# A minibinder for a bacterial lysine–tRNA ligase

The target was a bacterial lysine–tRNA ligase.

Target sequence: MTPSLDTLRIRSAVFRAVREFFYARDFTEVETPVRIHAPALETHIDAPPSGTAWLRASPELHMKRLLVDGGTRIFQIGPCFRSGECGRRHNPEFTMLEWYRTDADYTDILADTEALVARVFDTVTGNTVITYGGQRIDLTPPWPRLTVRDAYRRWAQWDPVKDWDANRFDVDMVERIEPALPRDTPCVLIDYPAPAASLARLNDGDPRVAERWEVYIGGLELGNAYSELCDPTAQRERFLQAADERLALGKSVYPLDEAFLRALERGMPPCGGIALGMDRLVMLACDAADIAAIRPFCERPGALL

Starting minibinder: GSYGALRGMLRYVVNNKLPREEAEELKDYPERYYDAAEKANLSPELKSYTKHVLKVTIGYLEEQLA

Computed backbone of the complex, before any changes:
């Protein structure tokens, strides 16, 4: 499947509108290595090999090093990779938008995201109301926020903040929570249970909760945002745990990123950050159910790229 | 970092009626990963979680291939 010329023009307009949004807000566009020697150690995320190195799953570690070195408002649009099987909404190579800013938390990033999405669609389609998959969606801020705790109480009948159960959490997220989210508006799932913090800082007022949100638009998980974890000891422990688990699973065990950990030791200022799928944003703009409709030359069995 | 690769595949399979060809292509991976997790020296909690998510995913794929 190859995108039409009209679709390619819409994709180009989305990318332009995103860049213009960040340039207008005094962000610096950065470019960090795609081929890296110490991918973030995560148990179930596999970076494709590239000779003696790997292709990044995210620019996160390198962008955080730029924050330590004095960056305050940075963004990047670029390729990221994951090994493993992907469906119609995924491709092994995909385009990620990430931005980070100091003196901000995950709610500041949410306000950025609301403004970005509304501006992009207003510019590209002339309206903040779209149709996706036959569903009218009003992208106009403010967006509803629903805590993970309240969502699970309501639709899964248990409280993952109080009584964590890893087996139930991910299956219920997919089978019960995500299908029940409102489809006529973006919906922000916010305040994840601490065991599901990923790289987010825990909330000062209630450390059973991480300062993390994910936004869903039209059934697509569009972005994943944090108040960023700045503690170098906690970060090293998490990486070492993942390395042990990867070895036990017979997976590649990447070298520990000592340069990143030393940067955290020098002090990363409080900051917020987000990874947002550019391909999924374009899918919404084009009313496309398959990433191959908006991204040329997606990998398919038997295809020559 | 995202700890979402297992959830992502499950989400895809749950939310889509896959063509037989695509379901056949996908099934080998979670089956191999389940076998690896079973044999691995992981904490009981991580082993249980990994196997459970993969087993549910395999179940959806097998239902679609039936």
């Amino acid at each position: 499947m190859t995108p039409s010329l009209d679709t390619l023009r819409i994709r180009s307009a989305v990318f332009r509108a995103v860049r213009e949004f960040f340039y207008a807000r005094d962000f610096t566009e950065v470019e960090t290595p795609v081929r890296i020697h110490a991918p973030a150690l995560e148990t179930h995320i596999d970076a494709p090999p590239s000779g003696t190195a790997w292709l990044r799953a995210s620019p996160e570690l390198h962008m955080k090093r730029l924050l330590v070195d004095g960056g305050t408002r940075i963004f990047q649009i670029g390729p990221c990779f994951r090994s493993g099987e992907c469906g119609r909404r995924h491709n092994p190579e995909f385009t990620m938008l990430e931005w980070y800013r100091t003196d901000a938390d995950y709610t500041d990033i949410l306000a950025d995201t609301e403004a970005l999405v509304a501006r992009v669609f207003d510019t590209v389609t002339g309206n903040t109301v779209i149709t996706y998959g036959g569903q009218r969606i009003d992208l106009t801020p403010p967006w509803p926020r629903l805590t993970v705790r309240d969502a699970y109480r309501r639709w899964a009948q248990w409280d993952p903040v109080k009584d964590w159960d890893a087996n139930r959490f991910d299956v219920d997220m997919v089978e019960r929570i995500e299908p029940a989210l409102p489809r006529d508006t973006p919906c922000v799932l916010i305040d994840y249970p601490a065991p599901a913090a990923s790289l987010a800082r825990l909330n000062d007022g209630d450390p059973r909760v991480a300062e993390r949100w994910e936004v869903y638009i039209g059934g697509l998980e569009l972005g994943n945002a944090y108040s960023e974890l700045c503690d170098p000891t906690a970060q090293r422990e998490r990486f070492l745990q993942a390395a042990d688990e990867r070895l036990a699973l017979g997976k590649s065990v990447y070298p520990l990123d000592e340069a990143f950990l030393r940067a955290l030791e020098r002090g990363m200022p409080p900051c917020g950050g987000i990874a947002l799928g550019m391909d999924r944003l374009v899918m919404l703009a084009c009313d496309a159910a398959d990433i191959a409709a908006i991204r040329p030359f997606c990998e398919r069995p038997g295809a020559l790229l | 970092g995202s700890y979402g690769a297992l959830r992502g595949m499950l989400r895809y399979v749950v939310n889509n009626k896959l063509p037989r060809e695509e379901a056949e292509e996908l099934k080998d991976y979670p089956e191999r990963y389940y076998d690896a997790a079973e044999k691995a020296n992981l904490s009981p909690e991580l082993k249980s979680y990994t196997k459970h998510v993969l087993k549910v995913t395999i179940g959806y794929l097998e239902e679609q291939l039936a």

All structures and effects on binding described here were computed, and however believable, none was measured.

## The N-terminus and first helix

Round 1 introduced G1Q+V14K+P19S+D28E, which was expected to help binding. In the binder's first helix, V14 had rested against target V174, and the longer lysine also reached E175, bringing a positive charge near an acidic surface. Binder residue 1 traded a backbone hydrogen bond with target S198 for faint contact with A194, P195 and S198. S19 and E28 made no lasting contact, while binder E45 gained a hydrogen bond to target W164. The lysine was a plausible contributor, though its effect was not isolated. All four mutations were carried forward.

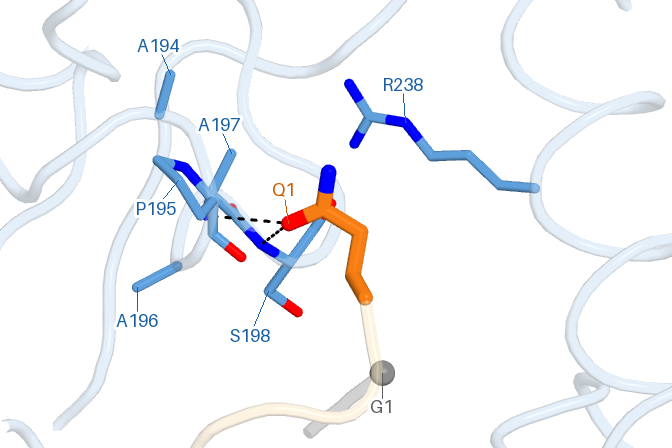
G1Q near target A194, P195 and S198, with the old binder laid onto the new pose; close-ups show the old side chain in gray, the new one in orange and target residues in blue. Dashes in these pictures mark polar contacts in a single prediction; the text follows the consensus of the predictions, so the two can differ.

In round 2, Q1V+L6H+N16W+S48L was expected to hurt severely, and the binder could no longer be placed reliably. Binder L6 had leaned on target H44, and S48, in the third helix, had hydrogen-bonded to target N167. Histidine made the first position more polar, and leucine removed the hydroxyl from the second, so either may have mattered. Q1 and N16 had offered little or no contact. The mutations were dropped.

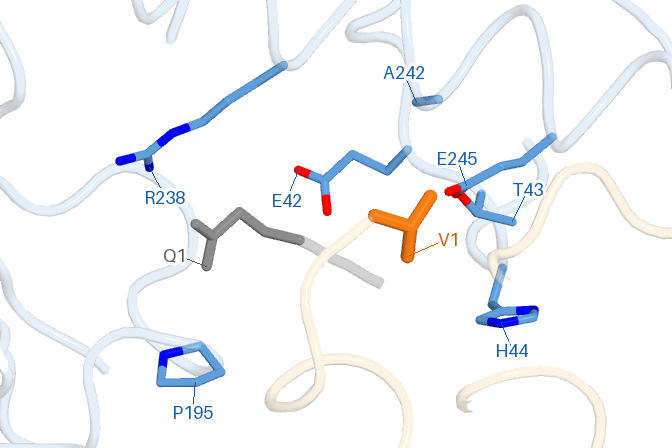
Q1V near target T43, H44 and P195, with the variant laid onto the earlier design's pose.

## Around the target's H44 loop

Round 3 tried E25Q+Y33F, predicted to hurt badly and leaving no dependable model of the complex. In the binder's second helix, Y33 had lain against target H44, L249 and K251 and hydrogen-bonded to H44 and K251. Phenylalanine kept the ring but lacked the hydroxyl, suggesting that those bonds helped locate the binder. E25 had only grazed target P301, but its lost charge could not be ruled out. The round 1 design stayed ahead.

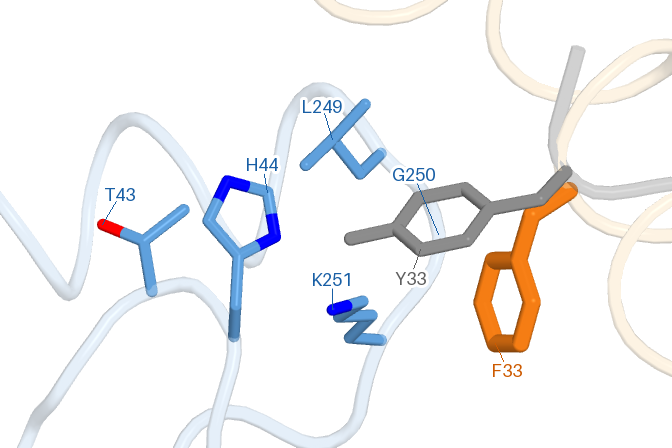
Y33F beside target H44, L249 and K251.

L10F+K17Y+E45N+L46A, in round 4, was also expected to hurt greatly and was discarded. Binder L10 had sat against target V171 and V174, a hydrophobic patch that may suit leucine better than a rigid ring. E45 had bonded to target W164 and touched A166, L46 had contacted E245, and K17 had been free of the target. The variant's position was too uncertain to show which contacts survived.

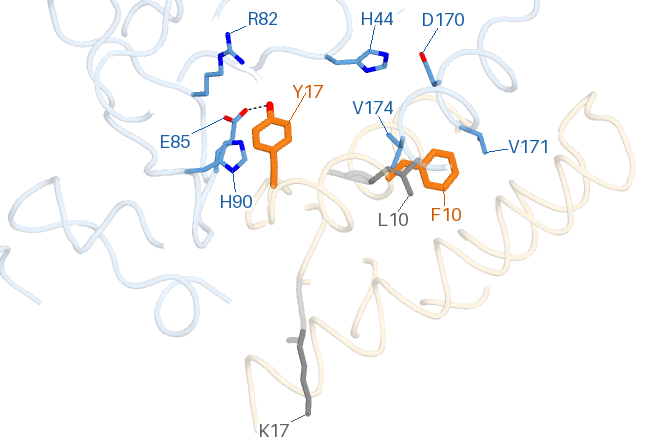
L10F and K17Y, with target H44, H90, V171 and V174.

Round 5 made A5G+L46A, and the pair was expected to help. Both side chains shrank, leaving binder G5 only brushing target H44 and I45, and A46 only brushing E245. Binder S2 lost its hydrogen bonds to target T43 and E245. In exchange, binder Y29 formed hydrogen bonds with target D46 and K251, and Y12 settled against H90. Removing bulk may have let the binder seat itself differently. This became the best design so far, and it suggested that L46A alone had not caused the loss in round 4.

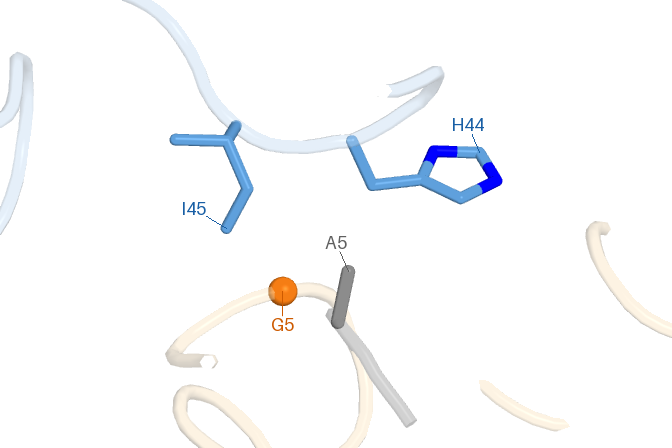
A5G next to target H44 and I45.

## Along the target helix bearing V171 and V174

A large predicted loss followed Y3W+K14L+E21T+A37W in round 6: the set was expected to hurt, and no clear binding arrangement emerged. Leucine removed the charge that binder K14 had held beside target E175, and threonine shortened a side chain that had touched P301. Binder Y3 and A37 had only skimmed target R82 and L249, respectively, and tryptophans there may have been too large. None was kept.

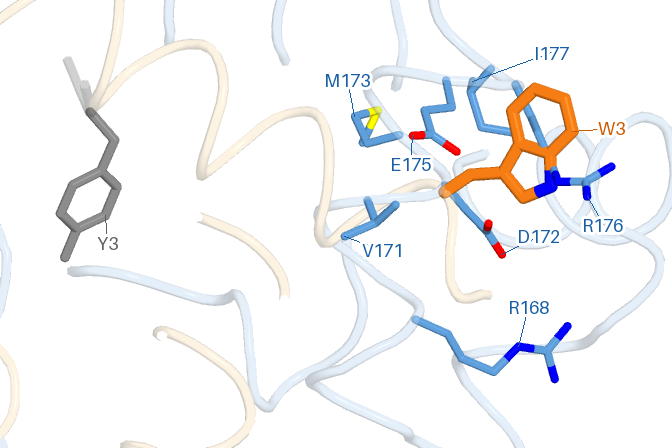
Y3W with target R168, V171, D172 and E175, the variant laid onto the earlier design's pose.

Round 7 brought L10F+E21D+N41T+Y60V, expected to hurt considerably. Binder F10 still covered target V171 and V174 and extended to E175, and K14 gained a salt bridge with E175. However, replacing Y60 in the third helix with valine removed its hydrogen bond and packing with E175. Binder V56 left target V171, D21 fell short of P301, and T41 stayed marginal at A248. The ring at position 10 could evidently be accommodated, but the new contacts apparently did not repay the losses. The round 5 design stood.

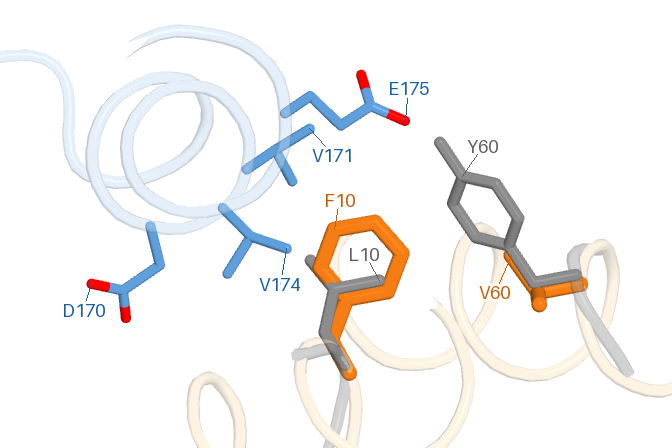
L10F and Y60V beside target V171, V174 and E175.

With Y3F+Y29F+Y49L+V53A, round 8 was expected to hurt heavily and gave no trustworthy placement. Binder Y29 lost the hydroxyl suited to its bonds with target D46 and K251. Y49 had rested on target A166 and D170 and hydrogen-bonded to D170, a dual role that leucine could not fill. Y3 and V53 had been only lightly engaged, so the changes at 29 and 49 seemed the likelier causes. The set was rejected.

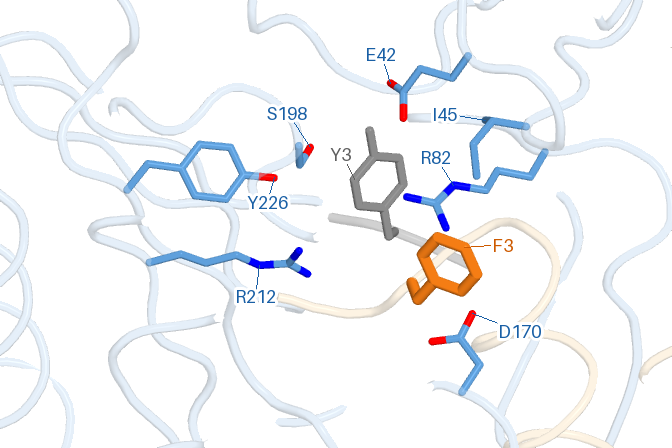
Y3F among target I45, R82, R212 and Y226, with the variant laid onto the earlier design's pose.

## The L249 rim and other packing surfaces

Round 9 combined E25I+R32K+L42V. It was expected to hurt sharply, left the binder's location unresolved and was not retained. Binder L42, in the loop before the third helix, had spanned target E245, A248 and L249. Valine is shorter and branches closer to the backbone, so it may have been unable to cover that surface. E25 had been peripheral, and R32 had made no persistent contact.

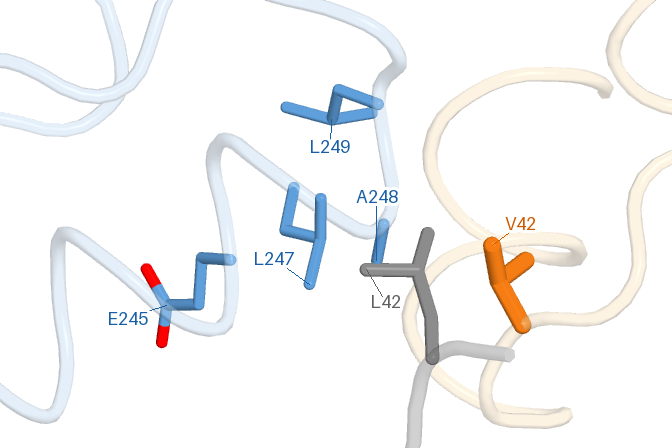
L42V facing target E245, A248 and L249.

Y3M+Y49T, in round 10, was likewise expected to hurt a great deal. Binder T49 touched target A166 and N167 but lost the tyrosine's contact with D170 and its hydrogen bonds to N167 and D170. Binder M3 reached target E221, and H52 gained contact with V171. Together with round 8, this suggested that position 49 needed a long side chain with a polar tip, although Y3 changed both times. Both tyrosines were retained.

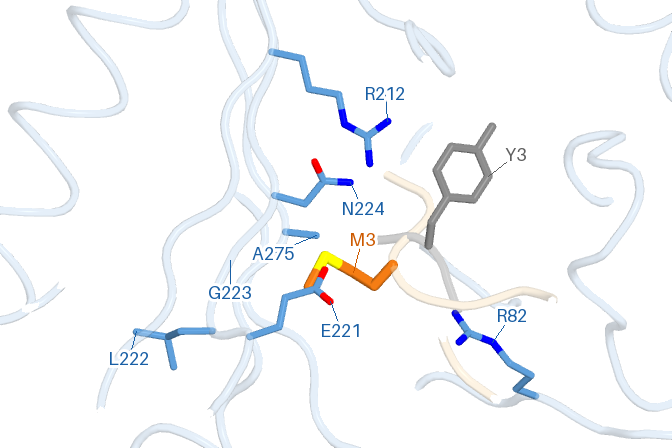
Y3M near target R82, R212 and E221.

In round 11, L6F+L10Y+K17R was predicted to hurt severely, with no credible docking. Aromatic rings replaced the binder leucines that had met target H44 and the V171/V174 patch, possibly crowding the first helix against the target. K17 had lacked a regular partner, and arginine preserved its charge. The best design so far was unchanged.

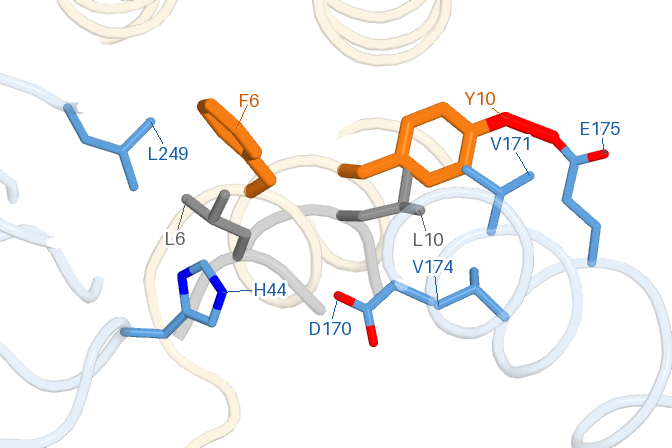
L10Y and L6F beside target H44, V171 and V174.

## The acidic patch and the N-terminal site

Round 12 tested R11M+A36Q+A37K+V53W, which was expected to hurt badly and left the complex poorly defined. Binder R11 had lain along target V174 and formed salt bridges with E178 and E221. Methionine could supply the hydrophobic stem but no charge. The other mutations enlarged binder residues close to target L249 (A36, A37) or D170 and V171 (V53), so crowding was another possible cause. All were set aside.

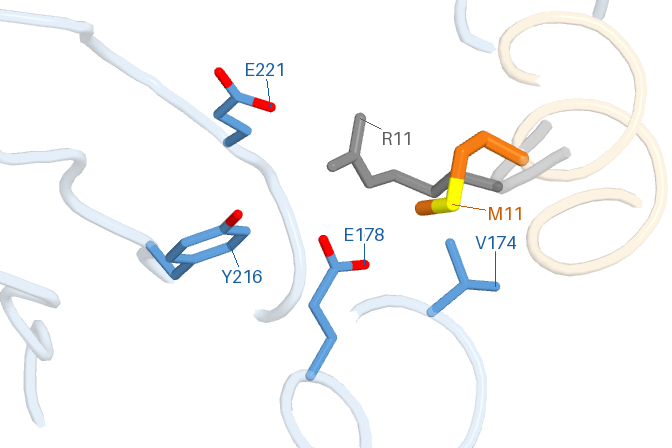
R11M near target V174, E178 and E221.

Q1G+G5P+S19P was expected to hurt in round 13 and was not adopted. Since round 1, binder Q1 had come to rest against target Y226 and A275, whereas glycine only grazed N224 and Y226. P5 made fuller contact with target H44 and I45, and position 19 stayed clear of the target. Lost packing at position 1 or a stiffer backbone at position 5 might have been responsible.

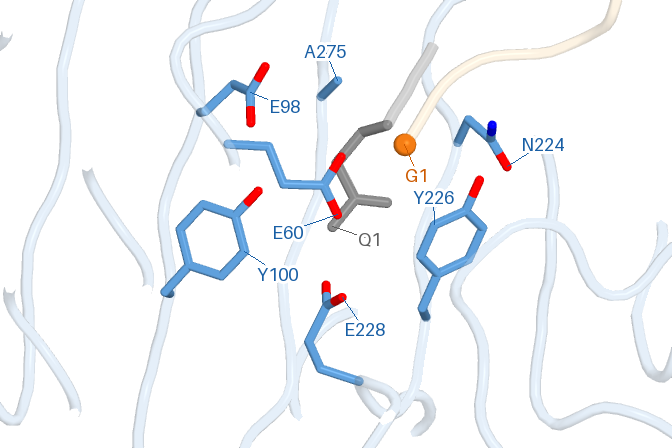
Q1G near target N224, Y226 and A275.

Round 14 introduced Q1S+K51M+T57I, expected to help. Binder S1 only lightly touched target M96, N224 and A275, but nearby Y3 now lay against M96. Neither M51 nor I57, in the third helix, held a contact with the target, and binder V56 and Y60 lost their packing against V171 and E175, respectively. A small first residue may have made room for Y3, though glycine had brought no gain in round 13, and the contacts did not fully explain the result. This became the best design so far.

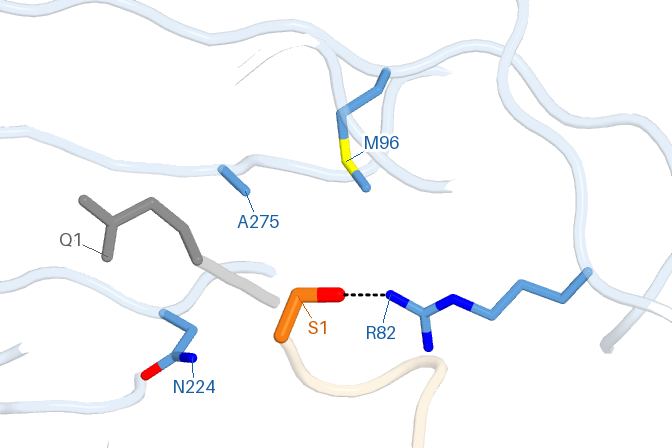
Q1S near target M96, N224 and A275, with the old binder laid onto the new pose.

The conservative pair R11K+L42I, in round 15, was expected to hurt. Binder K11 kept the salt bridges to target E178 and E221 but no longer lay against E178. I42 kept target E245 while losing A248 and L249, and Y3 lost M96. Preserving charge and hydrophobicity was apparently not enough when the side chains changed shape. Neither mutation was kept.

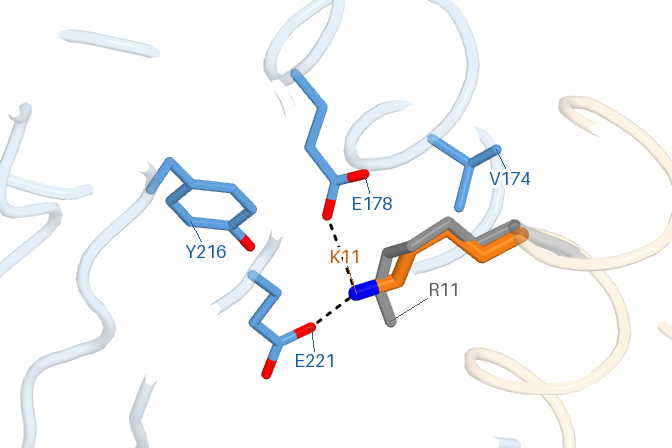
R11K beside target V174, E178 and E221.

Round 16 made R7H+H52F, also expected to hurt. Binder H7 still touched target D170 and M173 but lost the arginine's salt bridges to D170 and E214. Binder F52 added target V171 to its contact with N167, and L10, V56 and Y60 gained packing, while R11 slipped off V174 and K14 off E175. The salt bridges probably outweighed these gains, even though R7 had sat near the like charge of target R212. The pair was dropped.

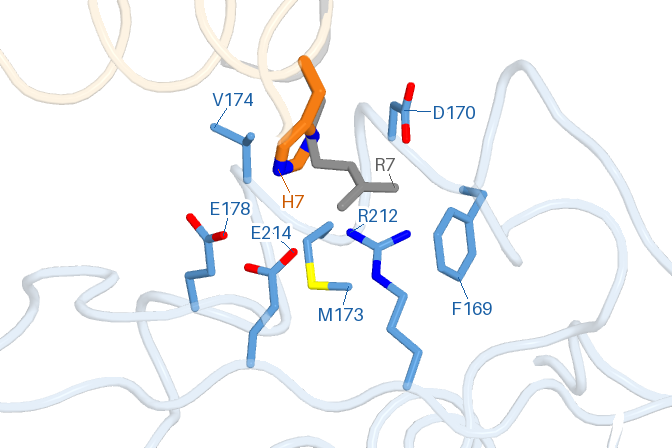
R7H among target D170, M173, R212 and E214.

## What the target favors

The best design overall came from round 14. It carried G1S+A5G+V14K+P19S+D28E+L46A+K51M+T57I, had a confidently modelled interface and was predicted to bind far better than the starting design.

Final minibinder: SSYGGLRGMLRYVKNNKLSREEAEELKEYPERYYDAAEKANLSPEAKSYTMHVLKVIIGYLEEQLA

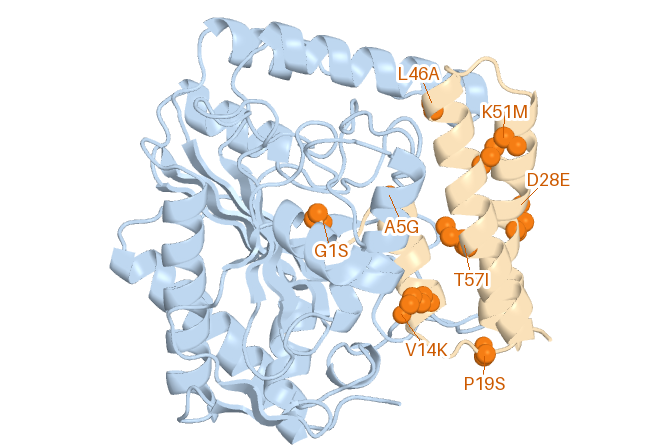
The final complex, with the target in pale blue, the binder in pale orange and side chains that differ from the start as orange spheres.

The predictions favored a positively charged first helix facing the target's acidic residues: binder R7 for D170 and E214, R11 for E178 and E221, and K14 beside E175. They favored leucine at binder position 6 against target H44, at 10 against V171 and V174, and at 42 against E245, A248 and L249.

Tyrosines were favored where a ring or a far-reaching hydroxyl met the target: binder Y3 at M96, Y29 at D46 and K251, Y33 at L249 and K251, Y49 at D170, and Y60 at E175. Y33 no longer showed its hydrogen bonds in the final model, so the need for its hydroxyl was less certain. Binder S48 supplied a small polar partner for target N167, and small residues were accepted at positions 1, 5 and 46.

Because mutations always came in groups, these preferences remained inferences. The predictions argued against removing the first helix's positive charges, replacing the interface tyrosines, putting rings at positions 6 and 10, using valine or isoleucine at 42, and adding bulk at 36, 37 or 53.